# Designing a nanobody against a bacterial DUF192 domain-containing protein

The target, a DUF192 domain-containing protein: MKIRTHLKSGMKLVDMKLCGTSLQVEVASTPAEKQKGLMFRQALPENQGMLFRFNKPQQVSFWMDNTAIPLDVGFFTGDGKLREVHSLKPFDLNSVSSKRKDIQYALEVNRGWFKHHCQ

The starting nanobody, numbered sequentially along its chain: QVQLVESGGGLVQAGGSLRLSCAASGRSVSLYHTAWFRQAPGKEREFVAAVLRSGETIYADSVKGRFTISRDNAKNTVFLQMNSLKPEDTAVYYCAAMNYGYWSQDDDDYQYWGQGTQVTVSS

Predicted structure:
Amino acid sequence: MKIRTHLKSGMKLVDMKLCGTSLQVEVASTPAEKQKGLMFRQALPENQGMLFRFNKPQQVSFWMDNTAIPLDVGFFTGDGKLREVHSLKPFDLNSVSSKRKDIQYALEVNRGWFKHHCQ
Amino acid sequence: QVQLVESGGGLVQAGGSLRLSCAASGRSVSLYHTAWFRQAPGKEREFVAAVLRSGETIYADSVKGRFTISRDNAKNTVFLQMNSLKPEDTAVYYCAAMNYGYWSQDDDDYQYWGQGTQVTVSS
């Protein structure tokens, strides 16, 4: 994963290349940004996503609360390598926890994105 | 808004046990991921254990096998059973909660905190 940050008209977007495909991601680094996430959004453009950054390597969990978009989540170690991919079911209260304890980034994208681009 | 009150701390000899309680009020504890953190003098606050909304439990490596976190929704309380205590476990233990579409061990992601309870483990 390579990340370059730029700002456009008050929007915080980062260009990112993953599996040979370019993405634009919103970066959620502060607690407030992570807490907002993709909640209440109706859609996510095909090659856009949200990248969550954590302060240190750790186990993390994700689920869809108040989110209707079908999403997959990818978990990355601090070196930017994709280690795990999981599906999130809309309105599912069950969490999806990383199996690894050294995750530092998580990327939420439309369901099927990883399978389409990383296989 | 949920309010959290820890209890059950104290002085114990190495090898002993303590059970900490985190009583929640204002909201059901089942709505939150609840975690224990601890802070020893002069050290950064560190993650100990969590019980997620789903009921899944997660432990720091330093306490796995010795500590057990549990949640009792009827009592609106989260417990930390601490067995085989070591002097290195001496710290103020804090209960904290968060309620969002993710969970992490980063303490700044937690919105609600108790006052802390002191645990002292003597040699």
């Amino acid at each position: 994963m390579k990340i370059r940050t730029h700002l456009k008209s008050g929007m915080k977007l980062v260009d990112m290349k993953l599996c040979g495909t370019s993405l634009q991601v919103e970066v959620a680094s502060t607690p407030a940004e992570k807490q907002k996430g993709l909640m209440f959004r109706q859609a996510l453009p095909e090659n856009q996503g949200m990248l969550f950054r954590f302060n240190k390597p750790q186990q993390v969990s994700f689920w869809m609360d108040n989110t209707a978009i079908p999403l997959d989540v990818g978990f990355f170690t601090g070196d930017g390598k994709l280690r795990e991919v999981h599906s999130l079911k809309p309105f599912d209260l069950n969490s999806v926890s990383s199996k690894r304890k050294d995750i530092q980034y998580a990327l939420e994208v439309n369901r099927g994105w990883f399978k389409h681009h990383c296989q | 808004q949920v309010q959290l009150v820890e209890s059950g701390g104290g002085l114990v000899q190495a090898g002993g046990s303590l059970r900490l309680s985190c009583a929640a009020s204002g909201r059901s504890v089942s709505l939150y991921h609840t975690a224990w953190f601890r802070q020893a003098p002069g050290k950064e606050r560190e993650f100990v254990a969590a019980v997620l909304r789903s009921g899944e439990t997660i432990y720091a490596d330093s306490v796995k096998g010795r500590f057990t976190i549990s949640r009792d929704n009827a009592k609106n309380t989260v417990f930390l059973q601490m067995n085989s205590l070591k002097p290195e476990d001496t710290a103020v233990y804090y209960c904290a909660a968060m309620n969002y579409g993710y969970w992490s061990q980063d303490d700044d992601d937690y919105q609600y905190w108790g006052q802390g309870t002191q645990v002292t483990v003597s040699s």

All structures and binding effects here are computed, and only experiments could confirm them.

## 1. E56I and Y102F

What happens when the binder takes E56I in CDR2 and Y102F in CDR3? It is predicted to bind far more weakly, with no reliable pose.

Glu56 hydrogen-bonds to the target's Ser95 and Ser97, while Tyr102 rests against its Lys34, Gln35, Phe54 and Phe62. Both replacements remove polar groups, and either could be responsible. The starting design remains the baseline.

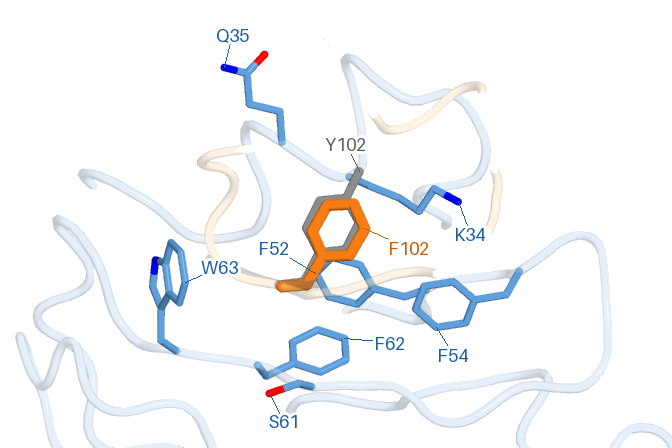
Y102F near target Lys34, Gln35, Phe54 and Phe62, with the old side chain gray, the new one orange and target residues blue. Each close-up shows one of several predicted models, with close polar atoms joined by dashes; only those that persist from model to model count as bonds in the text.

## 2. S54R and E56S

How does CDR2 respond to S54R and E56S? The modelled interaction gets much weaker, and its geometry is uncertain.

Both original residues hydrogen-bond to the target's Ser95, and Glu56 also reaches its Ser97. Arginine may be too bulky here, or serine too short. Neither change is kept.

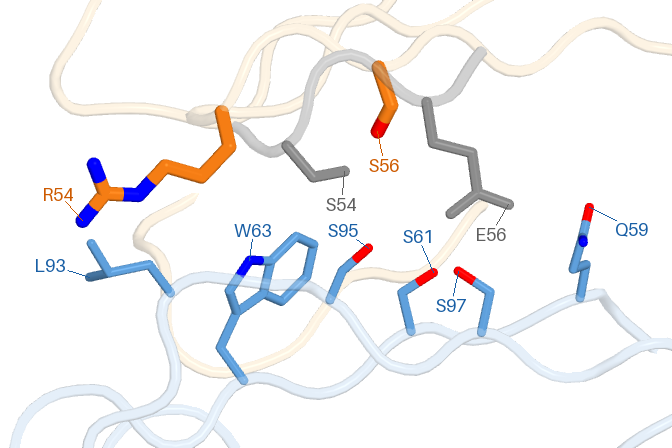
S54R and E56S near target Trp63, Ser95 and Ser97.

## 3. Y100N and G101D

What do Y100N and G101D do in CDR3? Predicted affinity increases, and this mutant becomes the baseline.

Asn100 still touches the target's Gln35 but loses tyrosine's hydrogen bond. Asp101 keeps glycine's backbone bond to target Trp63 and adds a hydrogen bond to the backbone of target Asn66. Binder Leu52 also settles against Trp63. These gains seem to outweigh placing Asp101 against the target's similarly charged Asp65.

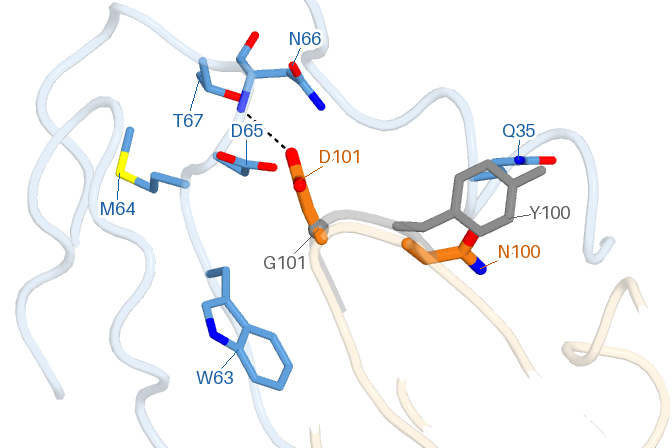
Y100N and G101D near target Gln35, Trp63, Asp65 and Asn66.

## 4. S54D and S104G

How does the binder fare with S54D in CDR2 and S104G in CDR3? It is predicted to bind more tightly, so both changes join the baseline.

Ser54 by now only grazes the target's Ser95. Aspartate hydrogen-bonds to that residue's side chain and backbone, and lies against target Trp63. Gly104 gives up serine's contact with target Phe54. The added bonds are a plausible explanation, though glycine's flexibility could also help.

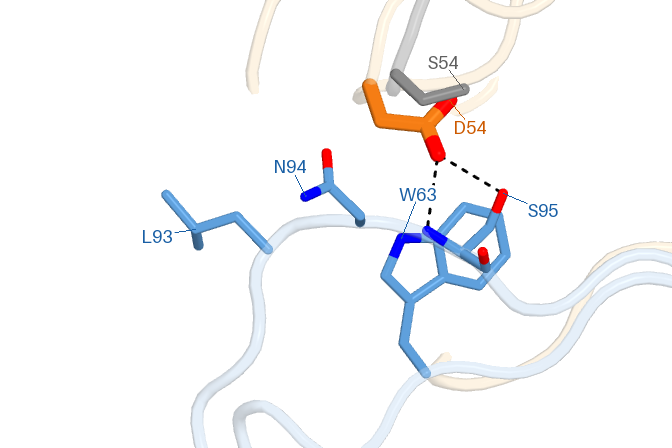
S54D near target Trp63, Leu93 and Ser95.

## 5. Y102R and W103R

What follows from Y102R and W103R in CDR3? By the model, this mutant is far less likely to bind, and it has no dependable placement.

Tyr102 contacts the target's Lys34, Phe54 and Phe62. Trp103 covers its Gln59, Val60, Ser61 and Trp63, with a backbone bond to Ser61. Two flexible, positive side chains probably substitute poorly for these broad rings, especially beside a lysine. The baseline stands.

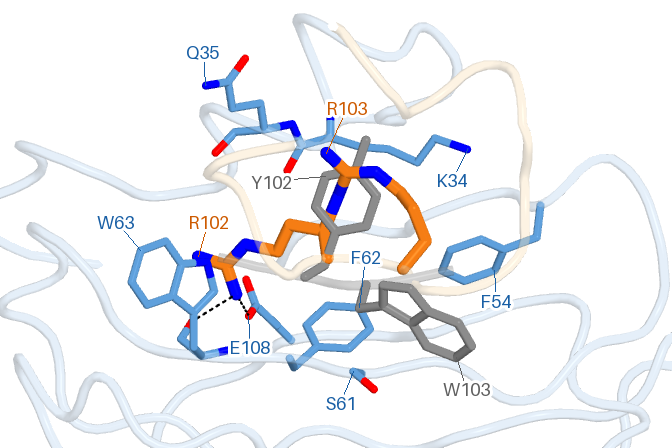
Y102R and W103R near target Lys34, Phe54, Phe62 and Trp63.

## 6. Y59A and D106N

What comes of Y59A in CDR2 with D106N in CDR3? Predicted affinity decreases sharply, no convincing complex emerges, and both changes are dropped.

Tyr59 only brushes the target's Lys101, whereas Asp106 hydrogen-bonds to its Gln58 and the backbone of its Asn55. Asparagine has a similar shape but no charge, and replaces one acceptor with a donor. That may disturb these bonds, although losing Tyr59 could affect the nanobody's own structure.

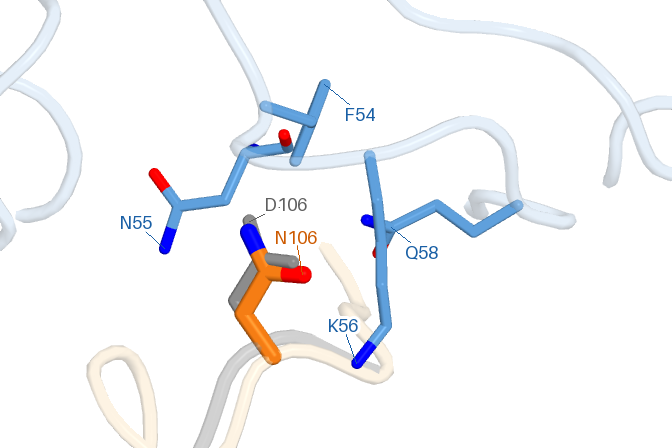
D106N overlaid on the earlier pose, near target Asn55, Lys56 and Gln58.

## 7. N99D and D106E

How do N99D and D106E affect CDR3? The mutant is predicted to bind much more weakly, without a trustworthy pose, and is set aside.

Asn99 hardly meets the target's Gln35, but changing it adds charge to an already acidic loop. Glu106 preserves the charge while adding a carbon, which may misalign the bonds to target Asn55 and Gln58. The two effects cannot be separated.

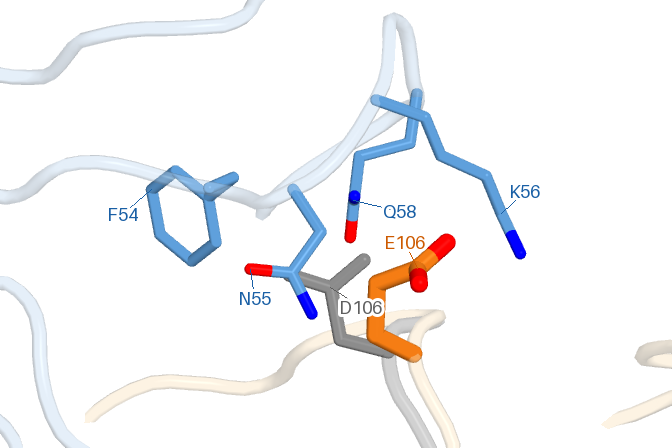
D106E overlaid on the earlier pose, near target Asn55, Lys56 and Gln58.

## 8. D106Y

What does D106Y do on its own? The modelled interaction gets far weaker, leaving the pose unresolved and the baseline unchanged.

This time the loss belongs to one binder position. A large neutral ring probably cannot reproduce the close hydrogen bonds that Asp106 makes with the target's loop at Asn55 and Gln58.

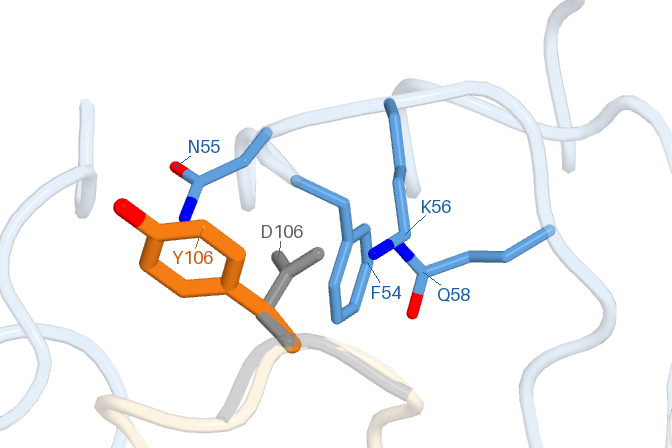
D106Y overlaid on the earlier pose, near target Phe54, Asn55 and Gln58.

## 9. I58F

What is the effect of I58F in CDR2? The model finds this mutant more likely to bind, and it becomes the baseline.

Ile58 lies against the target's Gln59. Phenylalanine retains that contact and also reaches target Ser97. Its wider, flat side chain appears to cover more surface, a benefit available even when the neighbours are polar.

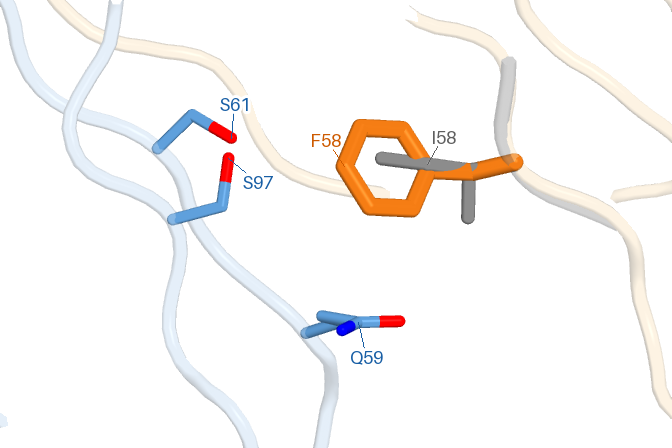
I58F near target Gln59, Ser61 and Ser97.

## 10. D109W

How does the binder respond to D109W in CDR3? Predicted affinity decreases greatly, and the change is discarded.

Asp109 forms a salt bridge with the target's Lys34, which tryptophan cannot do. The nanobody adopts a different pose, with Trp109 against target Asp72, Val85, His86, Phe114 and Lys115. Losing the charge pair or adding bulk may dislodge it, and the new contacts apparently do not compensate.

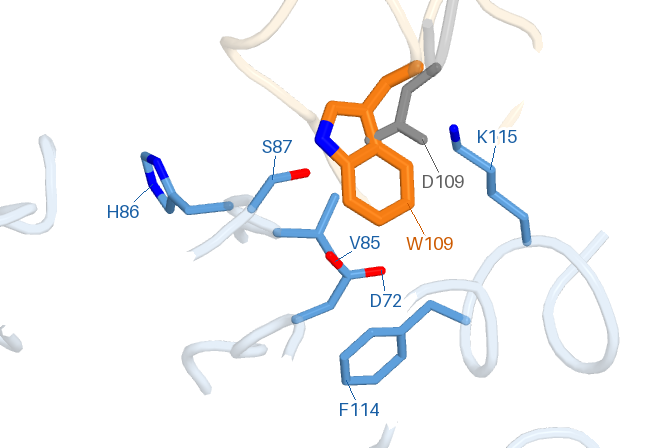
D109W near target Asp72, Val85, His86, Phe114 and Lys115, with the old binder overlaid on the new pose.

## 11. Y102G and D108R

What happens with Y102G and D108R in CDR3? The mutant is far less likely to bind, by the model, which cannot place it with confidence.

Glycine removes the ring that meets the target's Lys34, Phe54 and Phe62. Arginine reverses the charge of Asp108, which touches target Pro31 and hydrogen-bonds to target Asn55. Either loss could matter, and the baseline keeps both original residues.

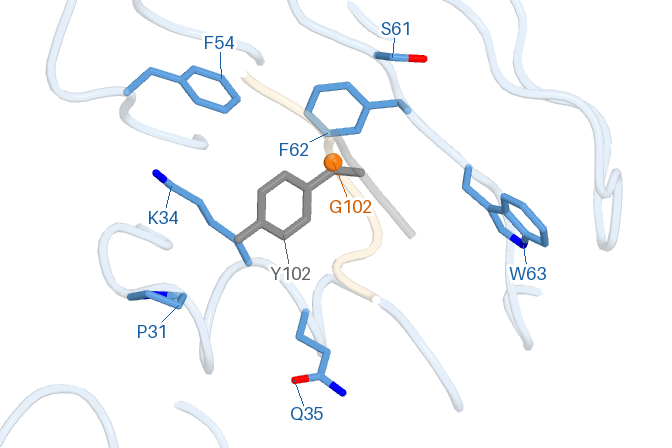
Y102G near target Lys34, Phe54 and Phe62.

## 12. E56I and N100Y

Where do E56I in CDR2 and N100Y in CDR3 lead? Predicted affinity stays about the same, so the baseline is retained.

Ile56 loses glutamate's hydrogen bonds to the target's Ser95 and Ser97. Tyr100 regains a hydrogen bond to target Gln35, while binder Gln111 loses its own. The effects may be small or may cancel. Since isoleucine is tolerated here, suspicion for the first mutant shifts toward Y102F, though that baseline was different.

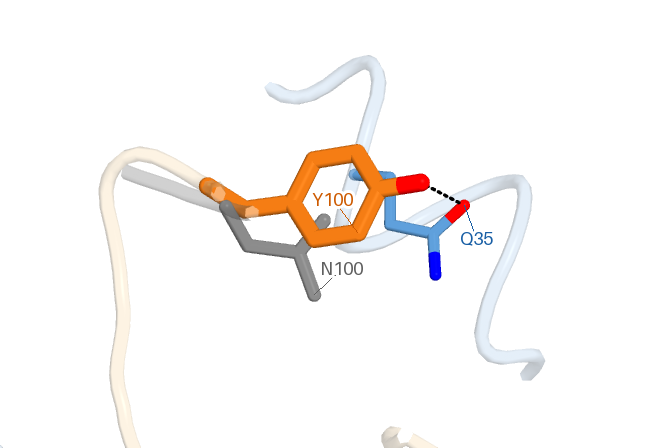
N100Y beside target Gln35.

## 13. D54S and D106Q

What results from D54S in CDR2 and D106Q in CDR3? The mutant is predicted to bind far more weakly and is not carried forward.

Ser54 loses aspartate's bonds to the target's Ser95 and only skims its Trp63. Gln106 preserves the hydrogen bonds to target Asn55 and Gln58 and adds contact with target Phe54, but binder Asp108 loses its bond to Asn55. The missing bonds may matter, as may the two lost negative charges.

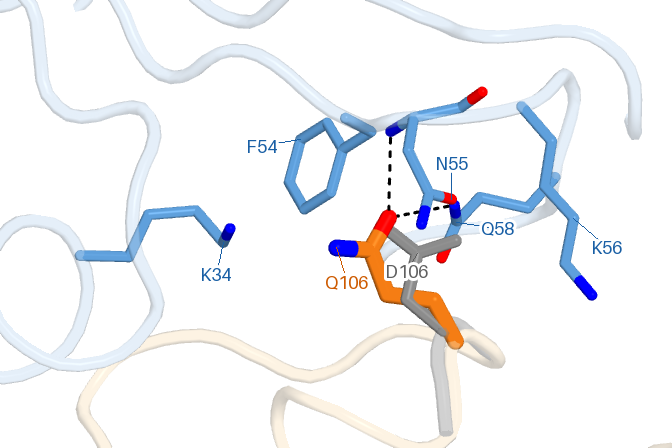
D106Q near target Phe54, Asn55 and Gln58.

## 14. R53S and Y102G

How do R53S in CDR2 and Y102G in CDR3 turn out? The modelled interaction gets much weaker, with no credible pose, so the baseline holds.

Serine cannot maintain Arg53's salt bridge to the target's Asp65, and glycine again removes the ring beside its Lys34, Phe54 and Phe62. Every replacement of Tyr102 accompanies a large predicted loss, which suggests it matters, but each comes with a second change.

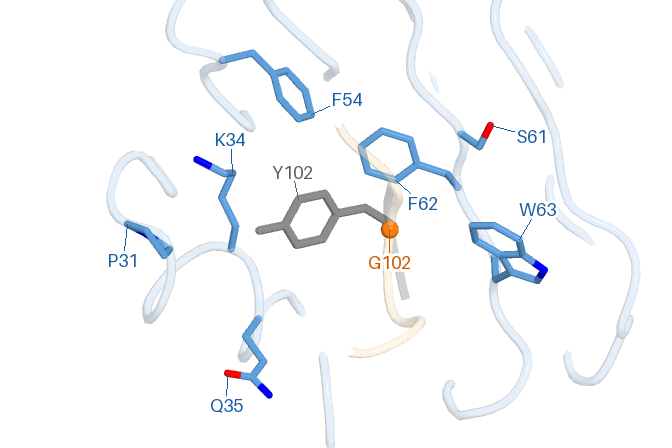
Y102G overlaid on the earlier pose, near target Lys34, Phe54 and Phe62.

## 15. L52M and E56I

What do L52M and E56I do in CDR2? The mutant is about as likely to bind as the baseline, by the model, and does not replace it.

Methionine contacts the target's Trp63 as leucine does, so either nonpolar side chain seems adequate. Ile56 makes only faint contact with target Ser95, again suggesting that Glu56's hydrogen bonds are dispensable in this design.

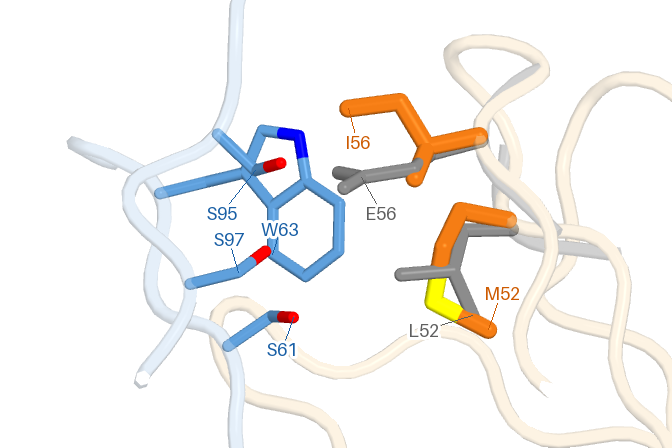
L52M and E56I near target Trp63, Ser95 and Ser97.

## 16. D101F and D109L

What is the outcome of D101F and D109L in CDR3? Predicted affinity decreases steeply, and neither change is kept.

Phe101 preserves the backbone bond to the target's Trp63 and touches its Gly37, Phe52, Phe62 and Asp65, but loses the hydrogen bond to its Asn66. Leu109 rests against target Lys34 and Phe54 without the salt bridge. Added nonpolar contact apparently fails to make up for these polar interactions.

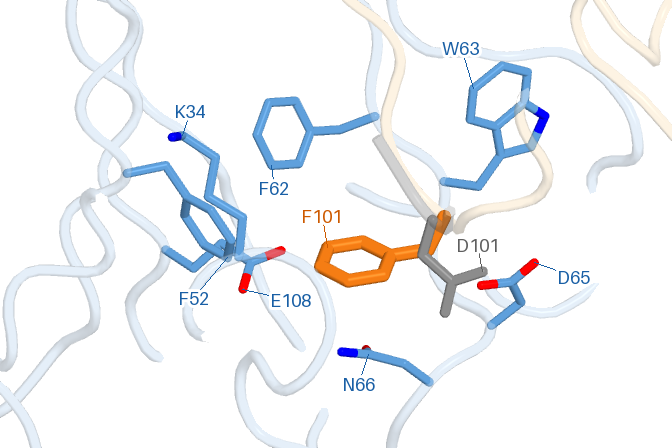
D101F near target Phe52, Phe62, Trp63, Asp65 and Asn66.

## The resulting design

The best design carries S54D, I58F, Y100N, G101D and S104G. It has a confidently modelled interface and is predicted to bind far more tightly than the start.

Its sequence: QVQLVESGGGLVQAGGSLRLSCAASGRSVSLYHTAWFRQAPGKEREFVAAVLRDGETFYADSVKGRFTISRDNAKNTVFLQMNSLKPEDTAVYYCAAMNNDYWGQDDDDYQYWGQGTQVTVSS

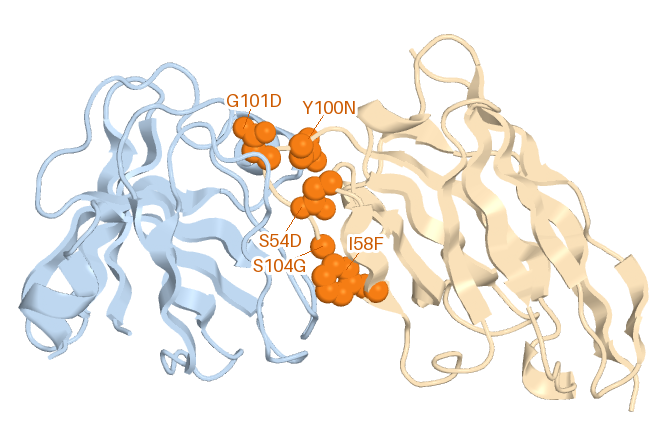
The whole final complex, with the target pale blue, the binder pale orange and the changed side chains as orange spheres.

## What this target wants

The predictions favor an aromatic centre in CDR3, with Tyr102 against the target's Lys34, Phe54 and Phe62, and Trp103 along its Gln59, Val60, Ser61 and Trp63. Around these they favor short acidic side chains: Asp106 for target Asn55 and Gln58, Asp109 for target Lys34 and, on paired changes alone, Asp101 for target Asn66 and Asp108 for target Asn55.

In CDR2, Phe58 gives the only predicted gain traceable to a single change. Asp54 beside target Ser95 and Arg53 opposite target Asp65 also look worth keeping, while binder positions 52, 56 and 100 appear more forgiving.

The predictions argue against stripping the central rings, replacing Asp106 or trading the Asp109 salt bridge for hydrophobic bulk.